# Substitutions in a minibinder against Fusobacterium acylphosphatase

The target was acylphosphatase from Fusobacterium.

Target sequence: MTTFHYIISGKVQGVGYRFYVGFRLEKLGVKGLVRNLENGDVELFMQGDEEQVFIGEKYIKMGTPWSKVQNIEKEMVEMKEFSKFNIEY

Starting binder sequence: MAKLTKKEKELLDDFIFFVLAELLIEYEENGNITDEEIEEIADELFEKTKKRQKIEDEKLKEAKKYVLKKLKKKFKEEVAKQ

Co-folded model of the target and the binder:
């Protein structure tokens, strides 16, 4: 089980992105969190196996019809196991 | 009736776009959605996410009213573009 950290930039706040992606990641069985940053980016941690991460990244890139993902920074990180996927405020 | 703050409305607007995306998927698959079905889908998604939205219980009725009014309007606008 591997943890990845993402910073998603573009038109990604106020367009349903957090809820849309987070809800799908939760259904996928991925653990982690998603939250809006004050600079306008979205921060996401995804903890799952290779297949879950592969599918989850499709959701991260897709977003909603009203979002525009312009850049995604991805990094493998060491973190404590999350208990569930959280959509944070 | 408890009044929604500007910050609460901003969060609910974000939620509205999420539900709208779900409704458009359903519309594409089935060709039509009744107002009752819109309300059912919105209520289900609202209940599953209300704790994460941090809306106080006393404001839930006003929050649902705010969501449904804007959602129905936006859905009709999106469908009309097709």

Every structure and binding outcome here was predicted by computation, and none was measured.

## 1. D14E+Q53E

In the starting design, the first reference, binder Asp14 on helix 1 hydrogen-bonded to the backbone of target Val15 and Gly16, formed a salt bridge with Arg18, and touched Gly14, Gly16 and Phe19. Binder Gln53, in a loop, also touched target Phe19. Per the model, D14E+Q53E probably lowered affinity. The mutant had no reliable placement on the target and was dropped. Neither substitution could be blamed individually.

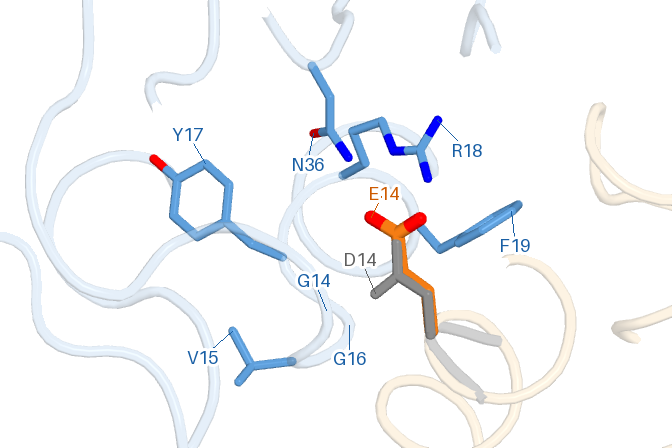
D14E overlaid on the earlier pose near target Val15, Gly16 and Arg18, with the old side chain gray, the new one orange and target residues blue. These views use one predicted model apiece and draw its polar contacts as dashes; the text follows the consensus of the predictions, so the two can differ.

## 2. F17V

Binder Phe17, on helix 1, rested against target Gly14, Val15 and Trp66. In the modelled complex, the F17V mutant bound less favorably than the reference and was discarded. Its position was too uncertain to assign contacts, but short, branched valine may have lacked the reach to span Val15 and Trp66.

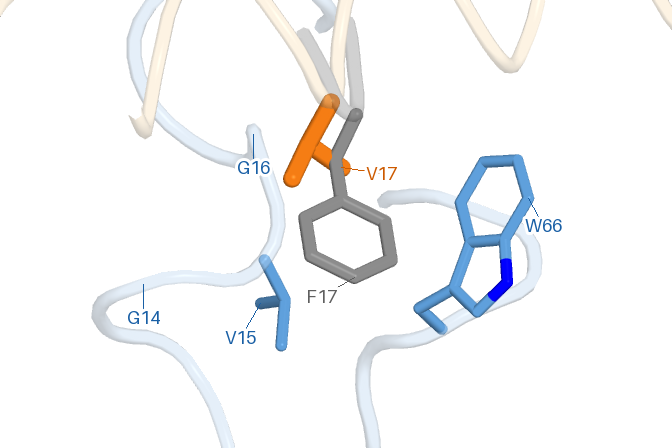
F17V beside target Gly14, Val15 and Trp66.

## 3. D14E

This mutant changed only binder Asp14, the partner of target Arg18 and the Val15–Gly16 backbone. With D14E in the binder, predicted affinity fell, and the reference stayed. No dependable pose emerged. Glutamate keeps the charge but adds a methylene, which probably put the carboxylate out of register with the target loop.

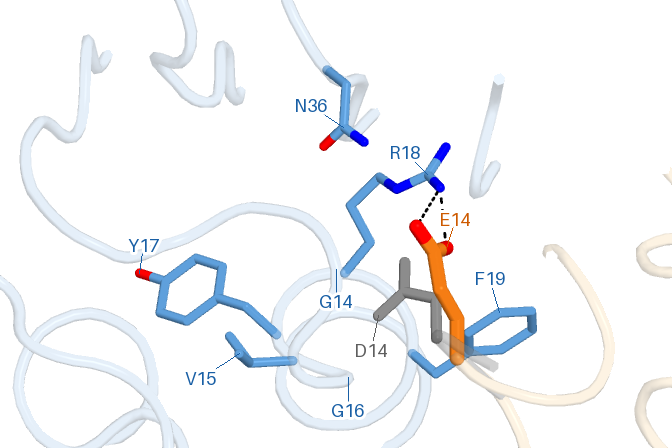
D14E near target Val15, Gly16 and Arg18.

## 4. F18L

Binder Phe18, on helix 1, sat against Phe19, Tyr20 and Phe23 of a target helix. Carrying F18L, the binder was impaired in predicted binding and was set aside. It could not be placed with confidence. Leucine is hydrophobic too, so this aromatic patch may need the broad face of a ring.

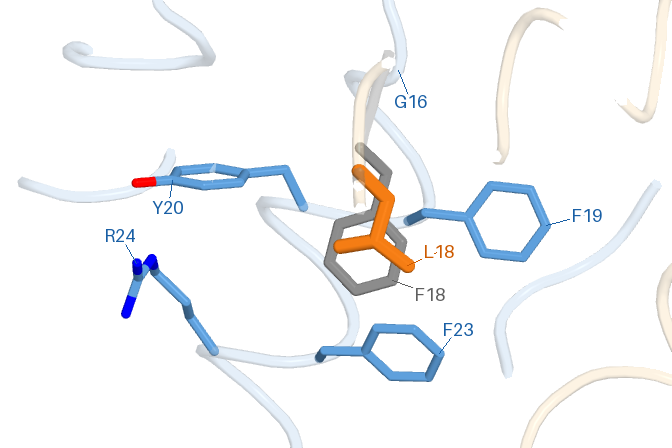
F18L beside target Phe19, Tyr20 and Phe23.

## 5. K48M

Binder Lys48, on helix 2, lay against target Phe23. According to the model, K48M probably weakened binding, so it was not kept. The pose was uncertain, leaving no contacts to explain the loss. Methionine preserves a long chain, so lysine's charge may have mattered, perhaps near the ring or the target's acidic Glu26.

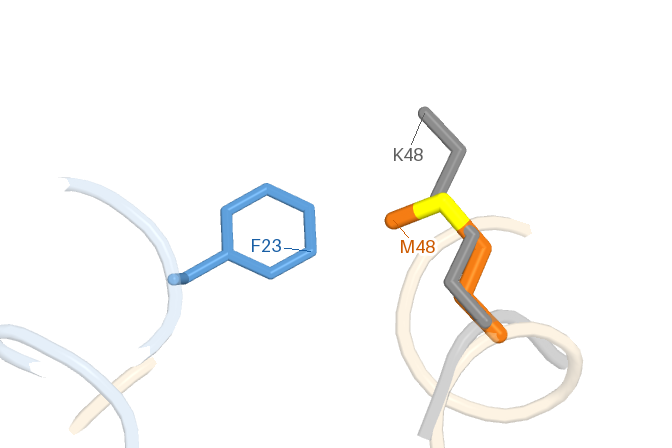
K48M overlaid on the earlier pose beside target Phe23.

## 6. R52M

Binder Arg52, on helix 2, formed a salt bridge with target Glu26 and touched Ile87. In the computed complex, the R52M mutant bound far more favorably and became the reference.

Met52 nestled among target Gly22, Phe23, Glu26, Phe85 and Ile87, and its backbone hydrogen-bonded to that of Ile87. Elsewhere, binder Lys7 and Glu8 reached target Tyr89, and binder Lys51 gained a backbone hydrogen bond to target Lys84. A smaller, uncharged side chain probably fitted better between the target's helix and strand, outweighing the lost salt bridge.

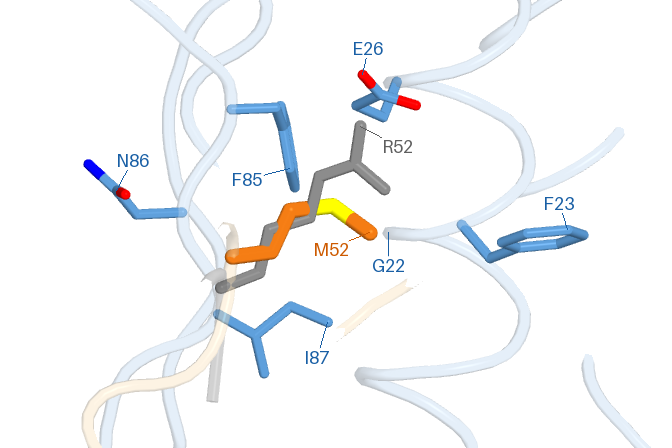
R52M, with the old binder overlaid on the new pose, among target Gly22, Phe23, Glu26, Phe85 and Ile87.

## 7. D14E

In the new reference, binder Asp14 hydrogen-bonded to the backbone of target Gly14 as well as Val15 and Gly16. When D14E went into this binder, predicted affinity fell sharply, and the mutant was dropped.

Glu14 kept the bonds to target Gly14 and Arg18 and added one to Asn36, but lost those to Val15 and Gly16. Binder Gln53 gained a backbone hydrogen bond to target Tyr89, while binder Lys51 and Lys54 lost target Lys84 and Glu88, respectively. The new bonds apparently could not replace aspartate's close fit to the loop.

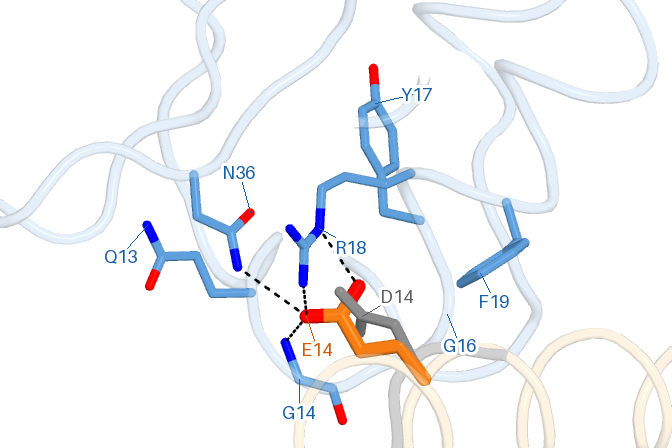
D14E near target Gly14, Gly16, Arg18 and Asn36.

## 8. D14L

Leucine replaced binder Asp14, whose carboxylate engaged the target's Gly14–Gly16 loop and Arg18. Carrying D14L, the binder was severely impaired in predicted binding and was not retained. No reliable pose was found. Leucine resembles aspartate in shape, but its side chain forms neither hydrogen bonds nor salt bridges, so it probably left these polar groups without a partner.

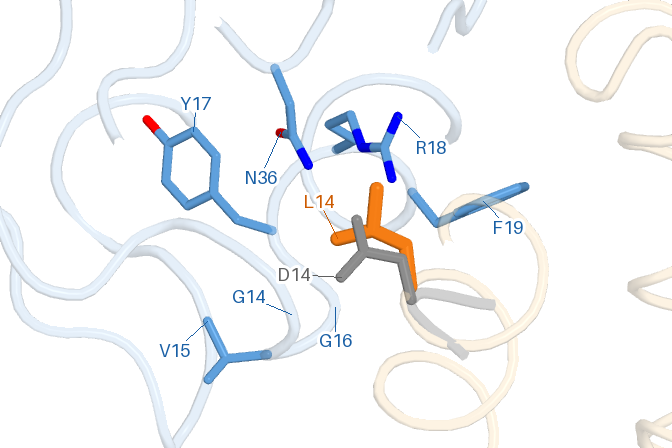
D14L overlaid on the earlier pose near target Val15, Gly16 and Arg18.

## 9. F18K

Binder Phe18 contacted target Phe19, Tyr20 and Phe23. Per the model, F18K probably lowered affinity greatly, and the reference stood. The mutant had no well-defined position. Like leucine, lysine lacks the ring that seemed to suit this patch, and it may have added the cost of burying a charge.

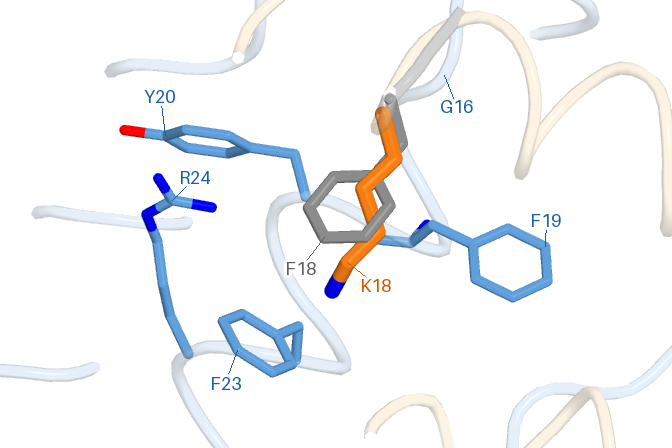
F18K overlaid on the earlier pose beside target Phe19, Tyr20 and Phe23.

## 10. M52E

Binder Met52 occupied the site between target Gly22, Phe23, Glu26, Phe85 and Ile87. In the modelled complex, the M52E mutant bound far less favorably and was discarded.

Glu52 touched only target Ile87 and lost the backbone hydrogen bond. Binder Leu45 gained target Phe23, but helix 1 lost some contacts with target Tyr89 and Gly14, and binder Lys51 approached the like-charged target Lys84. A carboxylate was probably unwelcome in a partly nonpolar site bordered by acidic Glu26.

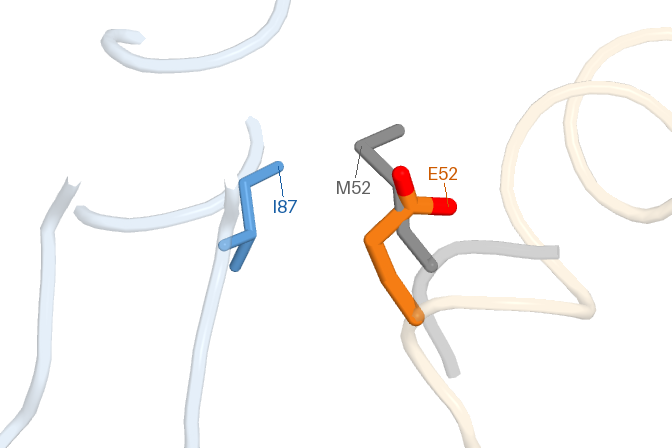
M52E, with the old binder overlaid on the new pose, beside target Ile87.

## 11. D14Q

Glutamine replaced binder Asp14 at the target's Gly14–Gly16 loop and Arg18. With D14Q in place, predicted affinity dropped steeply, and the mutant was left behind. It could not be positioned reliably. Glutamine can hydrogen-bond, but it is longer and neutral. Together with glutamate and leucine, it suggested that the site needed both short reach and negative charge.

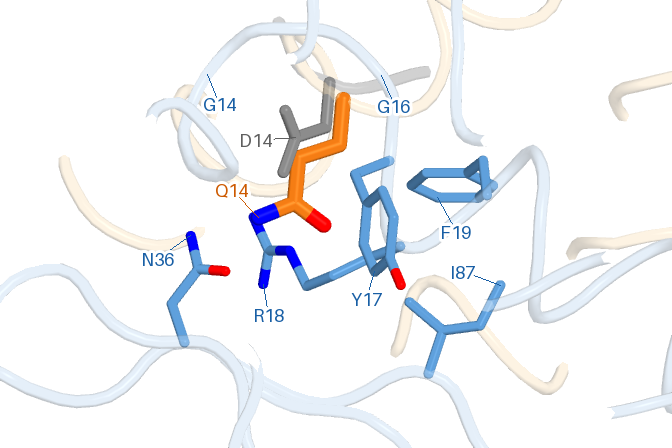
D14Q overlaid on the earlier pose near target Gly14, Gly16 and Arg18.

## 12. Q53T

Binder Gln53, in the loop after helix 2, leaned on target Phe19. Carrying Q53T, the binder was greatly improved in predicted binding and became the reference. Thr53 still touched target Phe19, and binder Met52 lost its contact with target Phe23, so the contacts did not explain the gain. Compact, branched threonine may have steadied the loop.

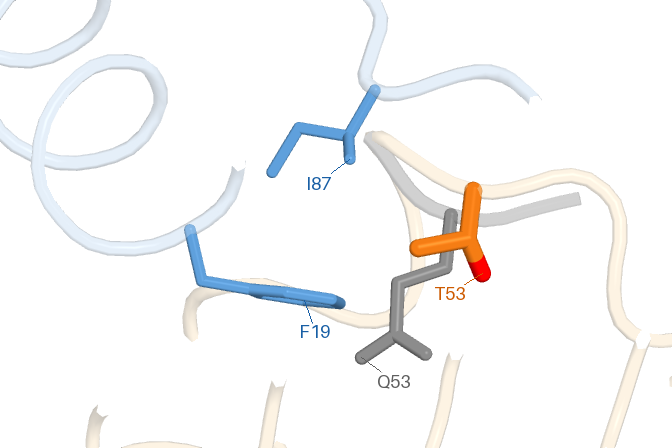
Q53T beside target Phe19 and Ile87.

## 13. E10D+F17M

Both positions lay on helix 1, where binder Glu10 only grazed target Arg18 and binder Phe17 now touched target Val15 and Trp66. According to the model, E10D+F17M probably raised affinity, and this mutant became the reference.

Asp10 remained marginal and Met17 kept the same partners, so the contacts offered no explanation, and neither substitution could claim the credit. Methionine did appear to supply the nonpolar reach that valine lacked.

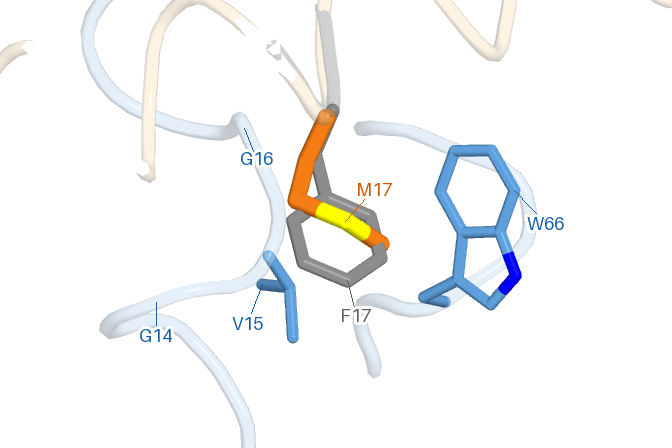
F17M beside target Val15 and Trp66.

## 14. K51N

Binder Lys51, on helix 2, made a backbone hydrogen bond with target Lys84. In the computed complex, the K51N mutant bound about as favorably as the reference, which was retained. Asn51 preserved the bond, suggesting that it depended little on the side chain.

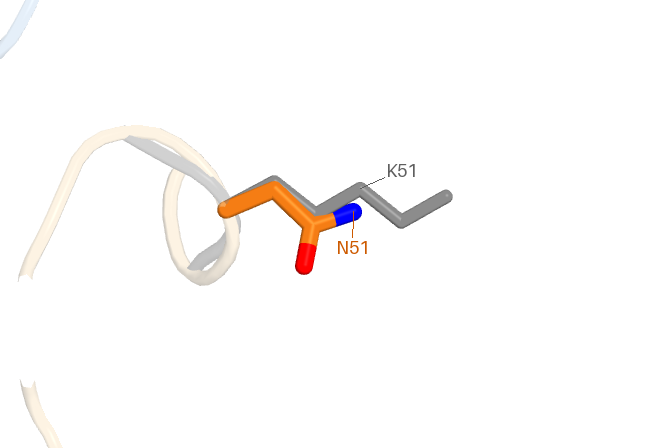
K51N, with no target residue near enough to draw.

## 15. L23V

Binder Leu23, on helix 1, had no consistent contact with the target. When L23V was introduced, predicted affinity held about level, and the reference stayed. Val23 made no lasting contact either, so the smaller side chain probably left the interface undisturbed.

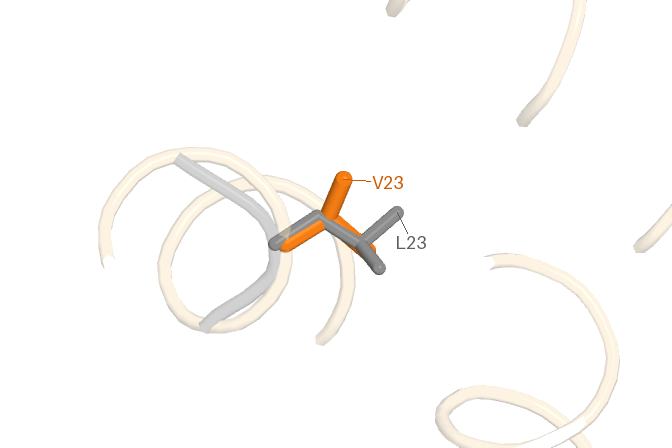
L23V, with no target residue within drawing range.

## 16. M52Q

Binder Met52 touched target Gly22, Glu26, Phe85 and Ile87, with a backbone hydrogen bond to Ile87. Carrying M52Q, the binder was essentially unchanged in predicted binding, and methionine was kept.

Gln52 preserved that bond and the contacts with target Glu26 and Ile87, and it hydrogen-bonded to the backbone of Gly22 and Phe85. Given the arginine and glutamate results, the site seemed to favor a neutral side chain of this length, whether polar or not.

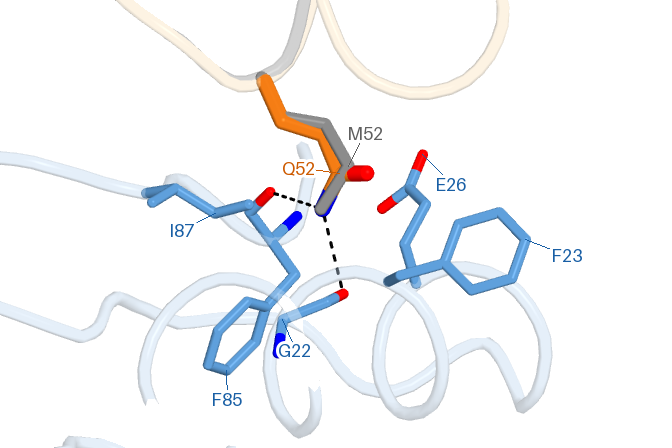
M52Q among target Gly22, Glu26, Phe85 and Ile87.

## 17. D14E

Binder Asp14 still hydrogen-bonded to the backbone of target Val15 and Gly16 and paired with Arg18. Per the model, D14E probably lowered affinity in this background too, and it was dropped.

Glu14 kept the salt bridge but exchanged those hydrogen bonds for one to the backbone of target Gly14. Binder Glu8 and Lys54 also lost target Tyr89 and Glu88, respectively. Again, the longer side chain seemed to miss aspartate's position on the loop.

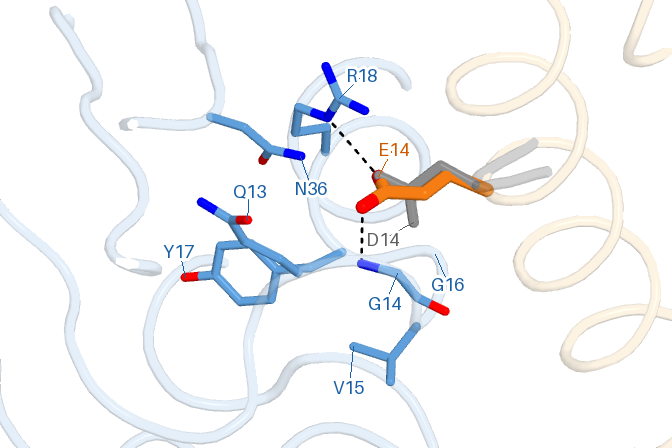
D14E near target Gly14, Val15, Gly16 and Arg18.

## 18. M17D+T49V

Binder Met17 spanned target Val15 and Trp66, while binder Thr49, on helix 2, touched target Phe19 and Phe23. In the modelled complex, the M17D+T49V mutant bound far less favorably and was discarded.

Asp17 kept only target Trp66, Val49 kept only target Phe19, and binder Ala21 lost target Pro65. Binder Phe15 and Met52 gained target Phe23, and binder Lys48 formed a salt bridge with target Glu26. Short, charged aspartate plausibly suited its nonpolar neighbors poorly, although the two substitutions were not separated.

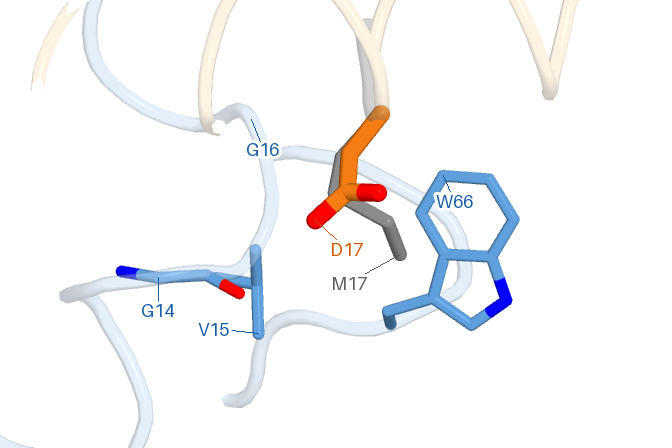
M17D near target Val15 and Trp66.

## 19. F46Y+K48L

On helix 2, binder Phe46 had no persistent target contact, and binder Lys48 lay against target Phe23. With F46Y+K48L in the binder, predicted affinity fell sharply, and the reference stood.

Tyr46 stayed clear of the target and Leu48 still touched Phe23. Binder Leu45 lost that ring, while binder Lys51 gained a salt bridge with target Glu26. These shifts hardly explained so large a loss. The result echoed K48M, but Tyr46 could also have disturbed the binder's own packing.

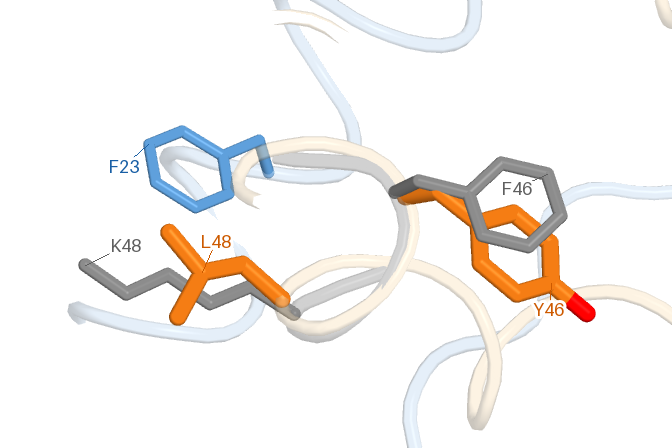
K48L and F46Y, with target Phe23.

## The best design and what the target favors

The best design was mutant 13, which carried E10D+F17M+R52M+Q53T. It had a confidently modelled interface and was predicted to bind far better than the start.

Final binder sequence: MAKLTKKEKDLLDDFIMFVLAELLIEYEENGNITDEEIEEIADELFEKTKKMTKIEDEKLKEAKKYVLKKLKKKFKEEVAKQ

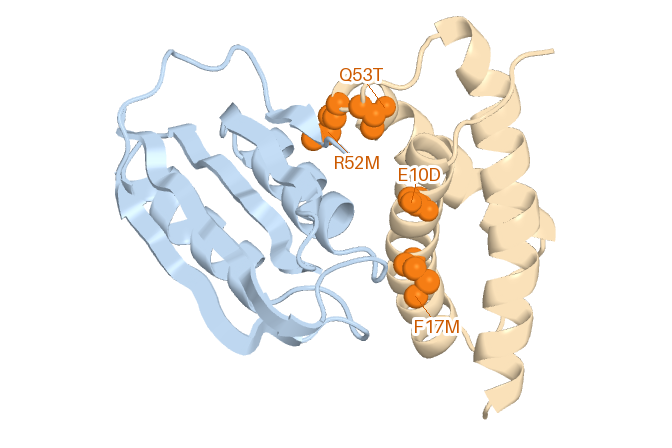
The whole final complex, with the target pale blue, the binder pale orange and side chains that differ from the start as orange spheres.

The predictions favored aspartate at binder position 14, short and charged enough to engage both the target's Val15–Gly16 backbone and Arg18. They favored phenylalanine at binder position 18 against target Phe19, Tyr20 and Phe23, and a long nonpolar side chain, methionine or phenylalanine, at position 17 against target Val15 and Trp66. Binder Leu11, Phe15, Leu20, Ala21 and Leu24 extended the nonpolar surface, and binder Glu22 paired with target Arg24, though none of these was varied.

On helix 2 and the following loop, the predictions favored neutral methionine or glutamine at binder position 52, between target Gly22, Glu26, Phe85 and Ile87. They preferred threonine to glutamine at position 53, beside target Phe19, and supported keeping lysine at 48, beside target Phe23. Binder positions 23 and 51 tolerated the substitutions tried.

The changes to avoid, by these predictions, were lengthening or neutralizing binder Asp14, removing the ring at 18, shortening the side chain at 17, making 48 nonpolar, and placing either charge at 52, even one that offered a salt bridge.